# Side-chain replacements in a minibinder against a Nitrospira putative steroid delta-isomerase

The starting design was a 66-residue minibinder that laid two helices against a putative steroid delta-isomerase from Nitrospira. All structures and outcomes here were computed predictions, and none was measured experimentally.

Target sequence: MTSENIPTVVAGYFTAIGEKDPDAWVACFAEQGTSYEPGAPAPLRGHVVLRQFLVEVLGAFEKIAMTQDHVFQSGNRVAVKFTGRGTGKNGRQVLFEGIDVFEINQAGKIQTMWGYWNPAALMAQLQA

Starting design: SSEEELEIEMEEIKQYFYSIYEMRLAVLKEKAKREGMSEEEVKREYEKLLKSHEKSVEIVMKARRQ

Predicted structure:
């Protein structure tokens, strides 16, 4: 039995990635929403920067699917243990996992996201 | 200073986007080998990838300056 009480905006965040829909993805964020991605030395702030980040990342994949394995919520904070599965445009299959932590604002949008996963491990799988 | 901090941030974001471009380049190189792409196809795809990267950097840098 899995938890079905994931906030709609957080579910939308993961769905948009799997559907390769950067516009739906950034719509989950507040206009000045901020993402702290592992491997990025500066935060990604605002819809323009966030959109271009996702566009470029998705460009390496033929398919990508995100599964929310566990969801933990306390007040306006949501932590999601996820598994990502994909096929690179080179035919390589990848499997990665991590934790995303979300801060949801009063309007129900993601104000801040912190990602905890290993980009180097994913890159190694894509590059052989 | 806040101006110096902004310039450092902009350079860091640019470097981060470049790392994504490098990943996409490696993926494209392996795809080209798997599919036996012609030299003309490879050249066109590499040019499209570079233009996508340059466009994204241009867009992001303009947004940060505003």
């Amino acid at each position: 039995m899995t938890s079905e009480n994931i906030p709609t905006v957080v579910a939308g965040y993961f769905t948009a990635i799997g559907e390769k829909d950067p516009d739906a993805w950034v719509a989950c964020f507040a206009e000045q929403g901020t993402s702290y991605e592992p491997g990025a030395p500066a935060p990604l702030r605002g819809h323009v920067v966030l959109r271009q980040f996702l566009v470029e990342v998705l460009g390496a994949f033929e398919k990508i699917a995100m599964t929310q394995d566990h969801v933990f919520q306390s007040g306006n904070r949501v932590a999601v243990k996820f598994t990502g599965r994909g096929t690179g445009k080179n035919g390589r299959q990848v499997l990665f996992e991590g934790i995303d932590v979300f801060e949801i604002n009063q309007a129900g949008k993601i104000q801040t996201m912190w990602g905890y996963w290993n980009p180097a491990a994913l890159m190694a799988q894509l590059q052989a | 200073s806040s101006e110096e901090e902004l310039e450092i941030e902009m350079e860091e974001i640019k470097q981060y986007f470049y790392s994504i471009y490098e990943m996409r380049l490696a993926v494209l190189k392996e795809k080209a080998k798997r599919e036996g792409m012609s030299e003309e196809e490879v050249k066109r795809e590499y040019e499209k990838l570079l233009k996508s990267h340059e466009k994204s950097v241009e867009i992001v840098m303009k947004a940060r300056r505003q």

Helix 1 supplied most of the interface. Its Tyr16, Phe17 and Ile20 gathered around target Phe53, while its Met23 and Val27 reached target Leu126. Farther along, binder Glu30, Lys31 and Arg34 met the target loop containing Asn90. Helix 2 ran beside target Val48, Val49, Gln52 and Glu56.

## Trial 1: R24A

Binder Arg24, in helix 1, formed a salt bridge with target Glu56 and lay against target Gly59 and Ala60. Its replacement with alanine ranked better and became the running best.

Alanine gave up the salt bridge but kept the other contacts. Binder His53 replaced Ser52 as a hydrogen-bond partner of target Glu56, and binder Ile13 and Val27 reached target Ala42 and Ala60, respectively. The gain may have come from this resettling more than from alanine itself.

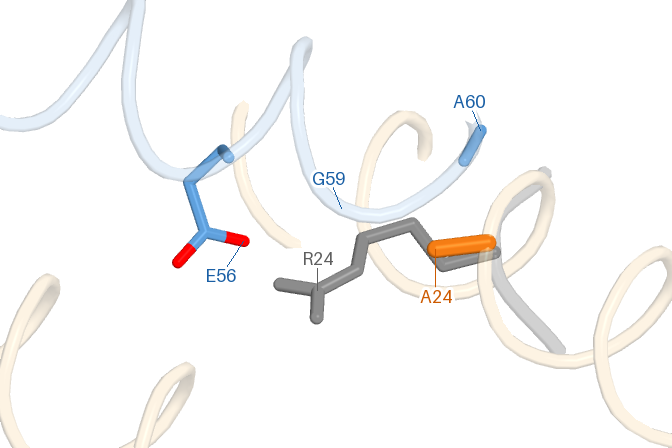
R24A beside target Glu56, Gly59 and Ala60, with the old side chain gray, the new one orange and target residues blue. Throughout, dashed lines are the polar contacts of just the one model drawn; the discussion ignores those that don't recur across predictions.

## Trial 2: Y16M and A26H

In helix 1, Tyr16 rested among target Gly39, Ala40, Pro41, Leu44 and Phe53, and Ala26 touched target Gln127. With methionine and histidine in their places, the design ranked far worse.

The binder could not be placed reliably. Losing the broad aromatic ring or crowding the alanine site could have been responsible, but the two effects were not separated.

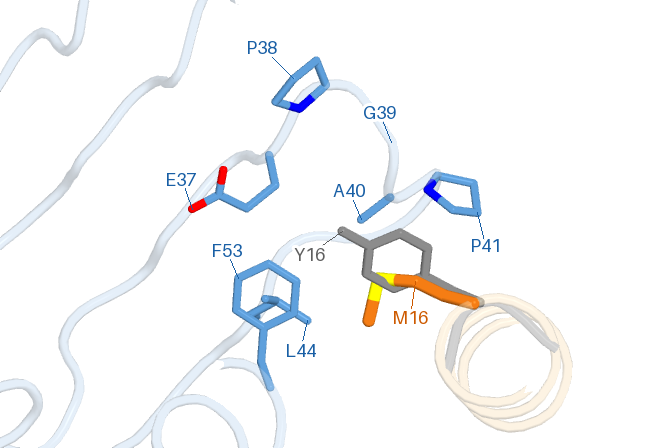
Y16M with the target loop from Glu37 to Pro41, plus Leu44 and Phe53.

## Trial 3: H53E

Binder His53, in helix 2, was hydrogen-bonded to target Glu56. Glutamate at this position ranked far worse than the running best.

No dependable binding arrangement emerged. A carboxylate beside target Glu56 would be expected to repel it, although the position may also have depended on histidine's size and shape.

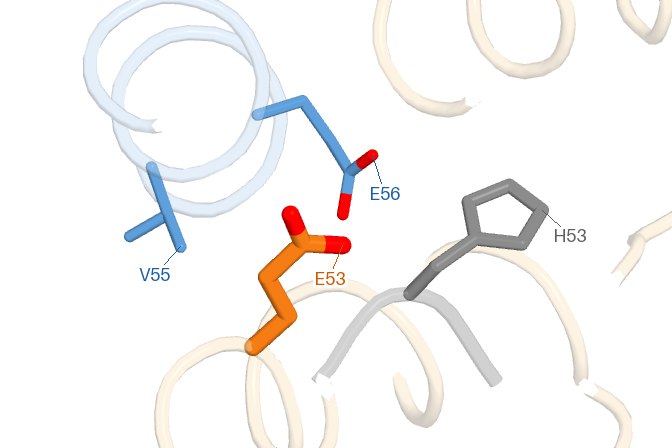
H53E laid onto the earlier design's pose, near target Val55 and Glu56.

## Trial 4: A26E and H53Y

This trial put glutamate at binder Ala26, which touched target Gln127, and tyrosine at binder His53, the partner of target Glu56. The pair ranked far worse.

The binder's position became uncertain. Both replacements added bulk at the interface and one added charge, so this trial alone could not assign the loss to either.

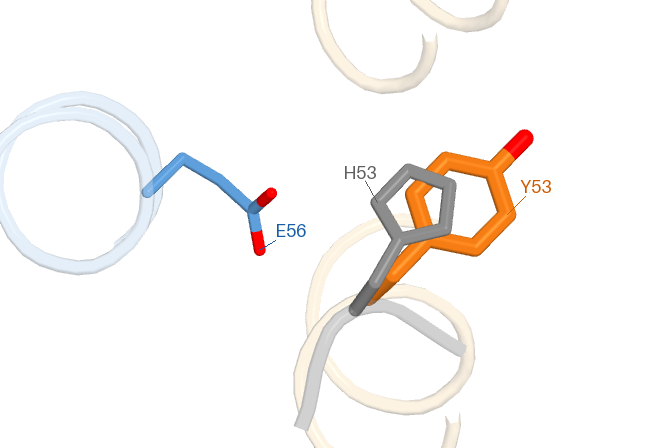
H53Y overlaid on the earlier design's pose, with target Glu56.

## Trial 5: I20L

Binder Ile20 sat midway along helix 1, against target Phe53, Glu56 and Val57. Leucine ranked about the same and was not carried forward.

It touched the same target residues, while contact with target Ala60 passed from binder Val27 to Met23. This largely hydrophobic patch apparently accepted either branching pattern in a side chain of equal size.

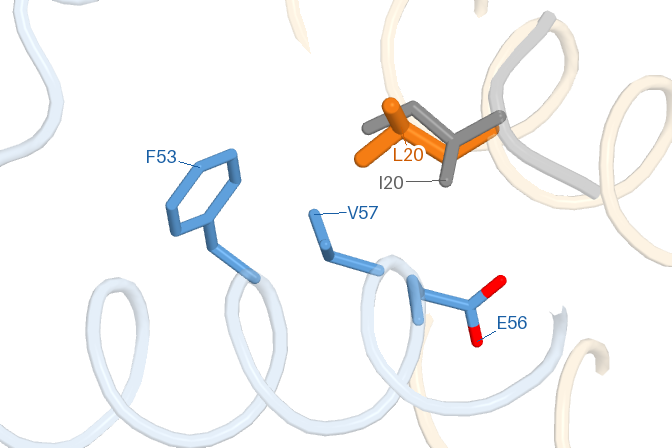
I20L among target Phe53, Glu56 and Val57.

## Trial 6: S56Y

Binder Ser56, in helix 2, lay close against target Gln52 and Glu56 and hydrogen-bonded to both. The tyrosine variant ranked far worse.

The prediction offered no trustworthy placement. Tyrosine retains a hydroxyl but holds it at the end of a large ring, probably too far out for partners that sat so near the binder's helix.

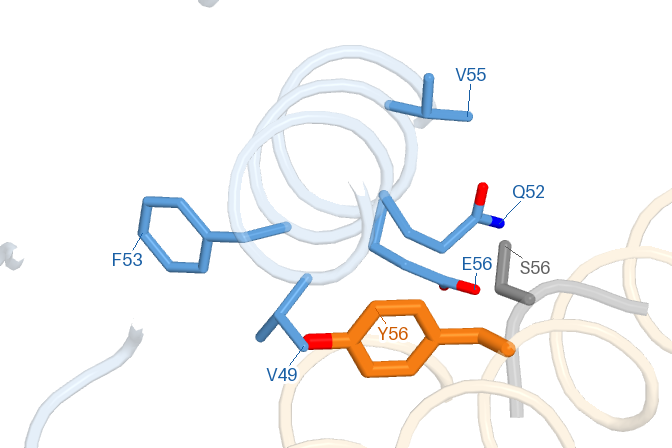
S56Y with target Val49, Gln52, Phe53, Val55 and Glu56.

## Trial 7: H53Y

Tyrosine replaced binder His53, the hydrogen-bond partner of target Glu56, this time with binder Ala26 unchanged. The result ranked far worse.

The complex was too uncertain to read contacts from, though the larger ring may have fitted poorly. H53Y alone was thus enough to produce a loss like that in trial 4, leaving the effect of A26E unknown.

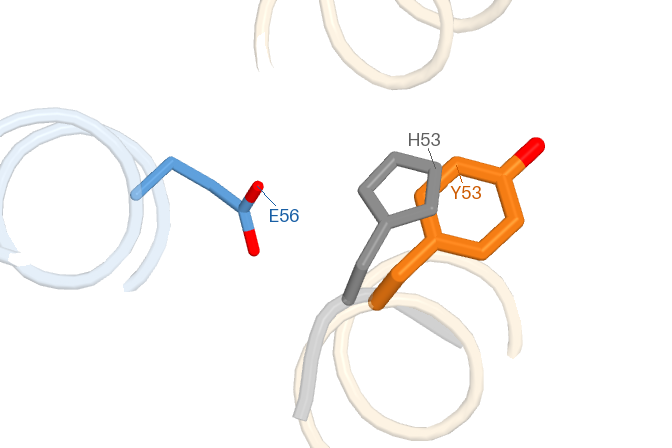
H53Y near target Glu56, with the variant laid onto the earlier design's pose.

## Trial 8: E30D

Binder Glu30, late in helix 1, lay against target Asn90 and Arg92, with a hydrogen bond to the first and a salt bridge to the second. Shortening it to aspartate ranked better, and E30D joined R24A in the running best.

Aspartate kept both polar interactions, while binder Arg34 took over the close contact with target Arg92. Binder Ala24 lost touch with target Gly59, as did binder Val27 with target Ala60. A shorter, less flexible acid may have met the same partners at a lower cost in mobility.

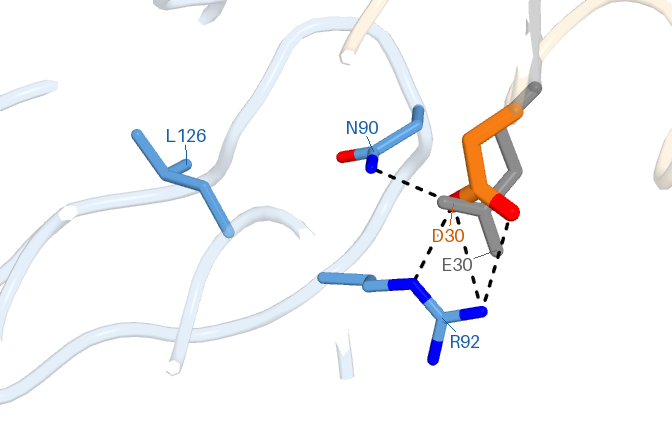
E30D beside target Asn90, Arg92 and Leu126.

## Trial 9: A24R and R64M

Binder Ala24, which touched target Ala60, returned to arginine, and binder Arg64, near the end of helix 2 against target Val49, became methionine. Together they ranked better, and both were carried forward with E30D.

Arg24 regained its salt bridge to target Glu56 and its contact with target Gly59, while Met64 only grazed target Val49. Binder Ser52 again replaced His53 in bonding to target Glu56.

Since removing Arg24 had helped in trial 1, its salt bridge was not an obvious explanation. Removing the charge of Arg64, which lay near target Arg45 in the starting design, may have helped, but neither replacement was tested alone on this background.

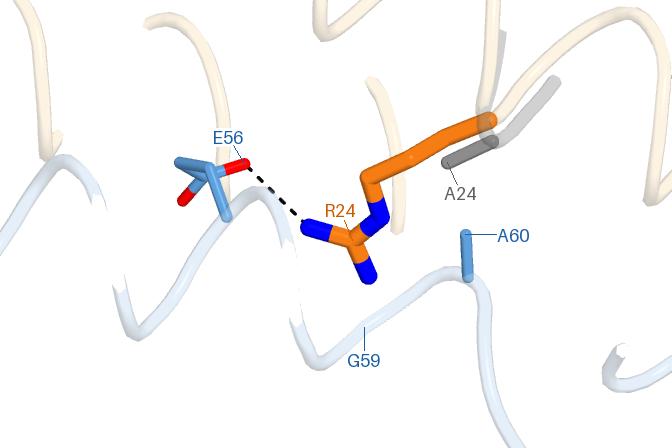
A24R with target Glu56, Gly59 and Ala60.

## Trial 10: S56N

Binder Ser56 still hydrogen-bonded to target Gln52 and Glu56 when asparagine replaced it. This variant ranked far worse.

The binder was modelled in a different pose, with Asn56 hydrogen-bonded to target Arg77 and Tyr116 and touching target Val101 and Trp114. The longer amide probably fitted the original site poorly, and the contacts made elsewhere were no sign of improvement.

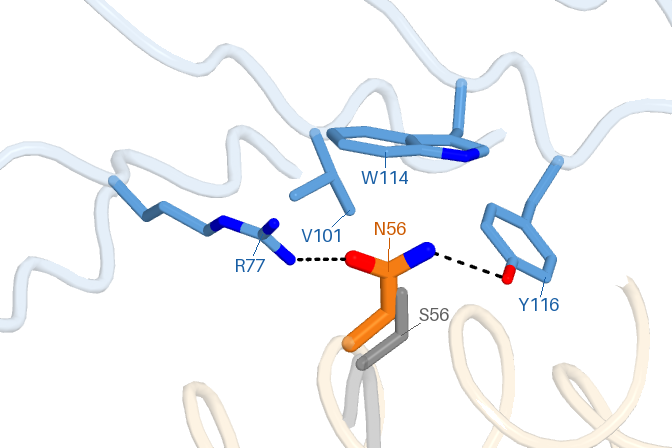
S56N with target Arg77, Val101, Trp114 and Tyr116, the old binder laid onto the new pose.

## Trial 11: I59N

Binder Ile59, in helix 2, leaned on target Gln52. Changing it to asparagine left the ranking essentially level, and the running best stood.

Asn59 still touched target Gln52, and binder Ser56 settled against that residue too. Contact with a polar, flexible glutamine seemingly did not require a hydrophobic side chain.

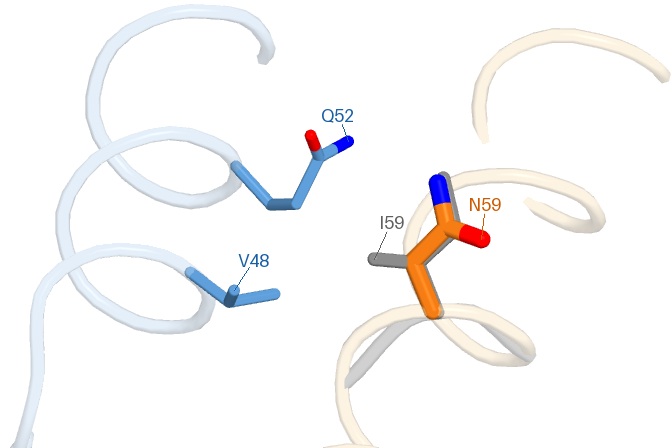
I59N near target Val48 and Gln52.

## Trial 12: S56T

Threonine was next to replace binder Ser56 beside its hydrogen-bond partners, target Gln52 and Glu56. It ranked about even with the running best and was not kept.

Thr56 preserved those bonds and added close contact with target Gln52, while binder Phe17 reached target Val49. Unlike tyrosine and asparagine, threonine holds a hydroxyl at the same distance from the backbone as serine, which likely explained the tolerance.

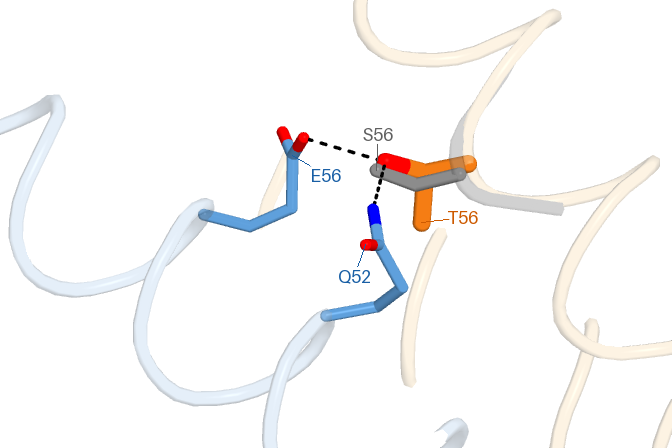
S56T beside target Gln52 and Glu56.

## Trial 13: V27L

Binder Val27, in helix 1, nestled against target Lys89, Asn90 and Leu126. With leucine there, the design ranked much the same, so valine stayed.

Leu27 traded target Lys89 for Ala60. Meanwhile binder Met23 lost target Leu126, and binder Ala26 lost target Gln127. The extra reach appeared to redistribute contact without improving the fit.

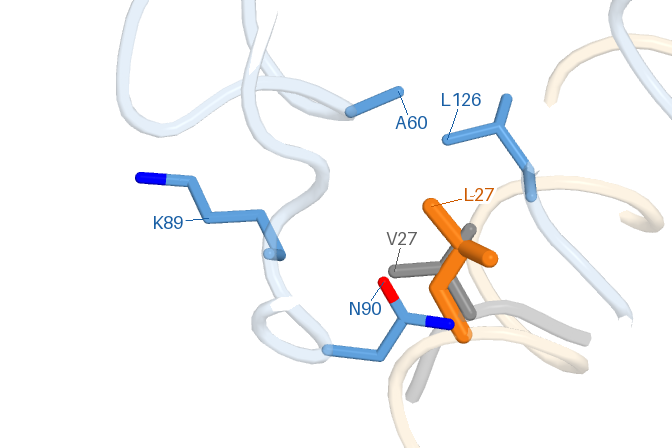
V27L among target Ala60, Lys89, Asn90 and Leu126.

## Trial 14: V60T

Binder Val60, in helix 2, touched target Val49 and Gln52. Threonine made no real difference to the ranking and was not adopted.

Thr60 stayed against target Val49 but parted from Gln52. Its similar branched shape probably sufficed, despite the exchange of a methyl group for a hydroxyl.

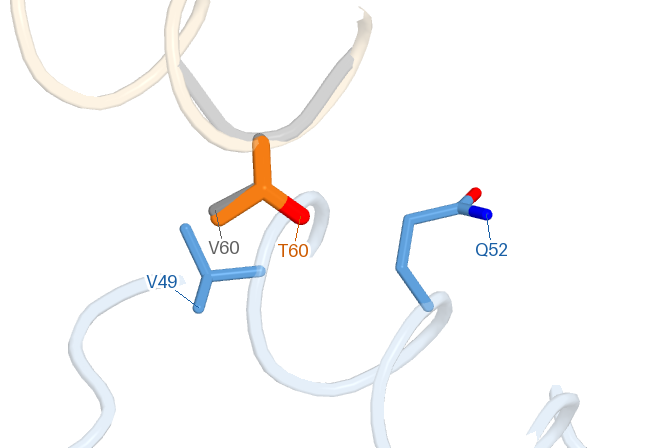
V60T with target Val49 and Gln52.

## Trial 15: V27M

Methionine replaced binder Val27 at its site against target Lys89, Asn90 and Leu126. The variant ranked on a par with the running best, which was retained.

Met27 exchanged target Lys89 for Ala60 and Gly88, and binder Arg24 gained a hydrogen bond to the backbone of target Gly59. Binder Ile20, Met23 and Asp30 each lost some contact. As with leucine, the gains and losses may have cancelled.

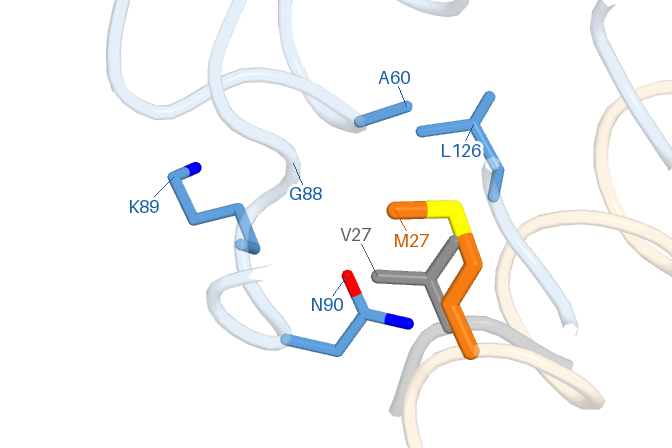
V27M among target Ala60, Gly88, Lys89, Asn90 and Leu126.

## Trial 16: E9V

Binder Glu9, early in helix 1, formed a salt bridge with target Arg45. Valine in its place ranked far worse and was set aside.

The binder no longer had a well-defined position. Losing the charge pair was a plausible cause, though valine's poor suitability for helices may also have contributed.

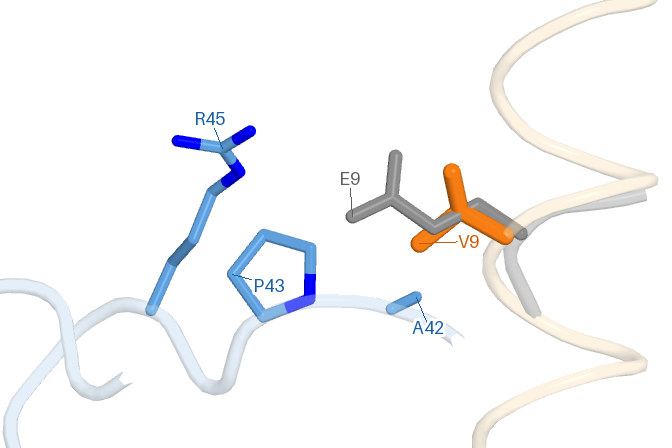
E9V laid onto the earlier design's pose, near target Ala42, Pro43 and Arg45.

## The final design and the target's preferences

The best design overall came from trial 9. It differed from the start only by E30D and R64M, yet ranked far better, and its interface was predicted with confidence.

Final design: SSEEELEIEMEEIKQYFYSIYEMRLAVLKDKAKREGMSEEEVKREYEKLLKSHEKSVEIVMKAMRQ

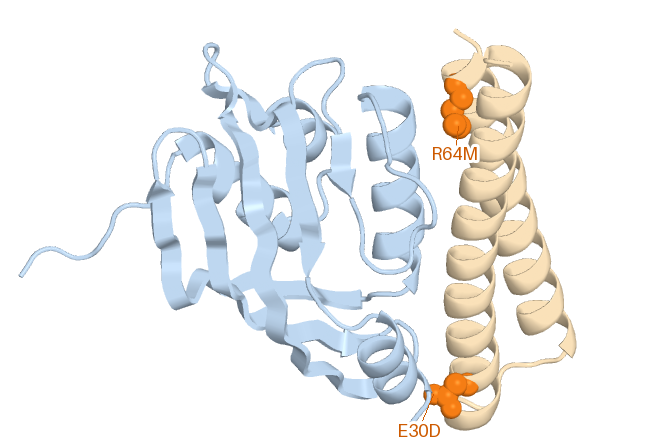
The final complex, with the target pale blue, the binder pale orange and side chains that differ from the start as orange spheres.

The predictions favored a hydrophobic face on helix 1, with binder Tyr16, Phe17 and Ile20 around target Phe53 and binder Met23 and Val27 toward target Leu126. Leucine was tolerated at binder position 20, and leucine or methionine at 27, without gain. The case for Phe17 and Met23 rested on contacts alone, and binder Tyr16 and Ala26 were changed only in paired replacements.

Acids were favored at both ends of that face: binder Glu9 opposite target Arg45, and aspartate over glutamate at binder position 30, opposite target Asn90 and Arg92. Binder position 24 showed no settled preference, since alanine and arginine each appeared in an improvement.

On helix 2, the predictions favored serine or threonine at position 56, facing target Gln52 and Glu56. They also favored histidine at binder position 53, although its hydrogen bond was absent from the final design and so did not fully explain the preference. Binder positions 59 and 60 accepted polar residues of similar size, and methionine at 64 was supported only alongside the return of Arg24.

The binder replacements to avoid, on these predictions, were tyrosine or asparagine at 56, glutamate or tyrosine at 53, valine at 9, and Y16M combined with A26H.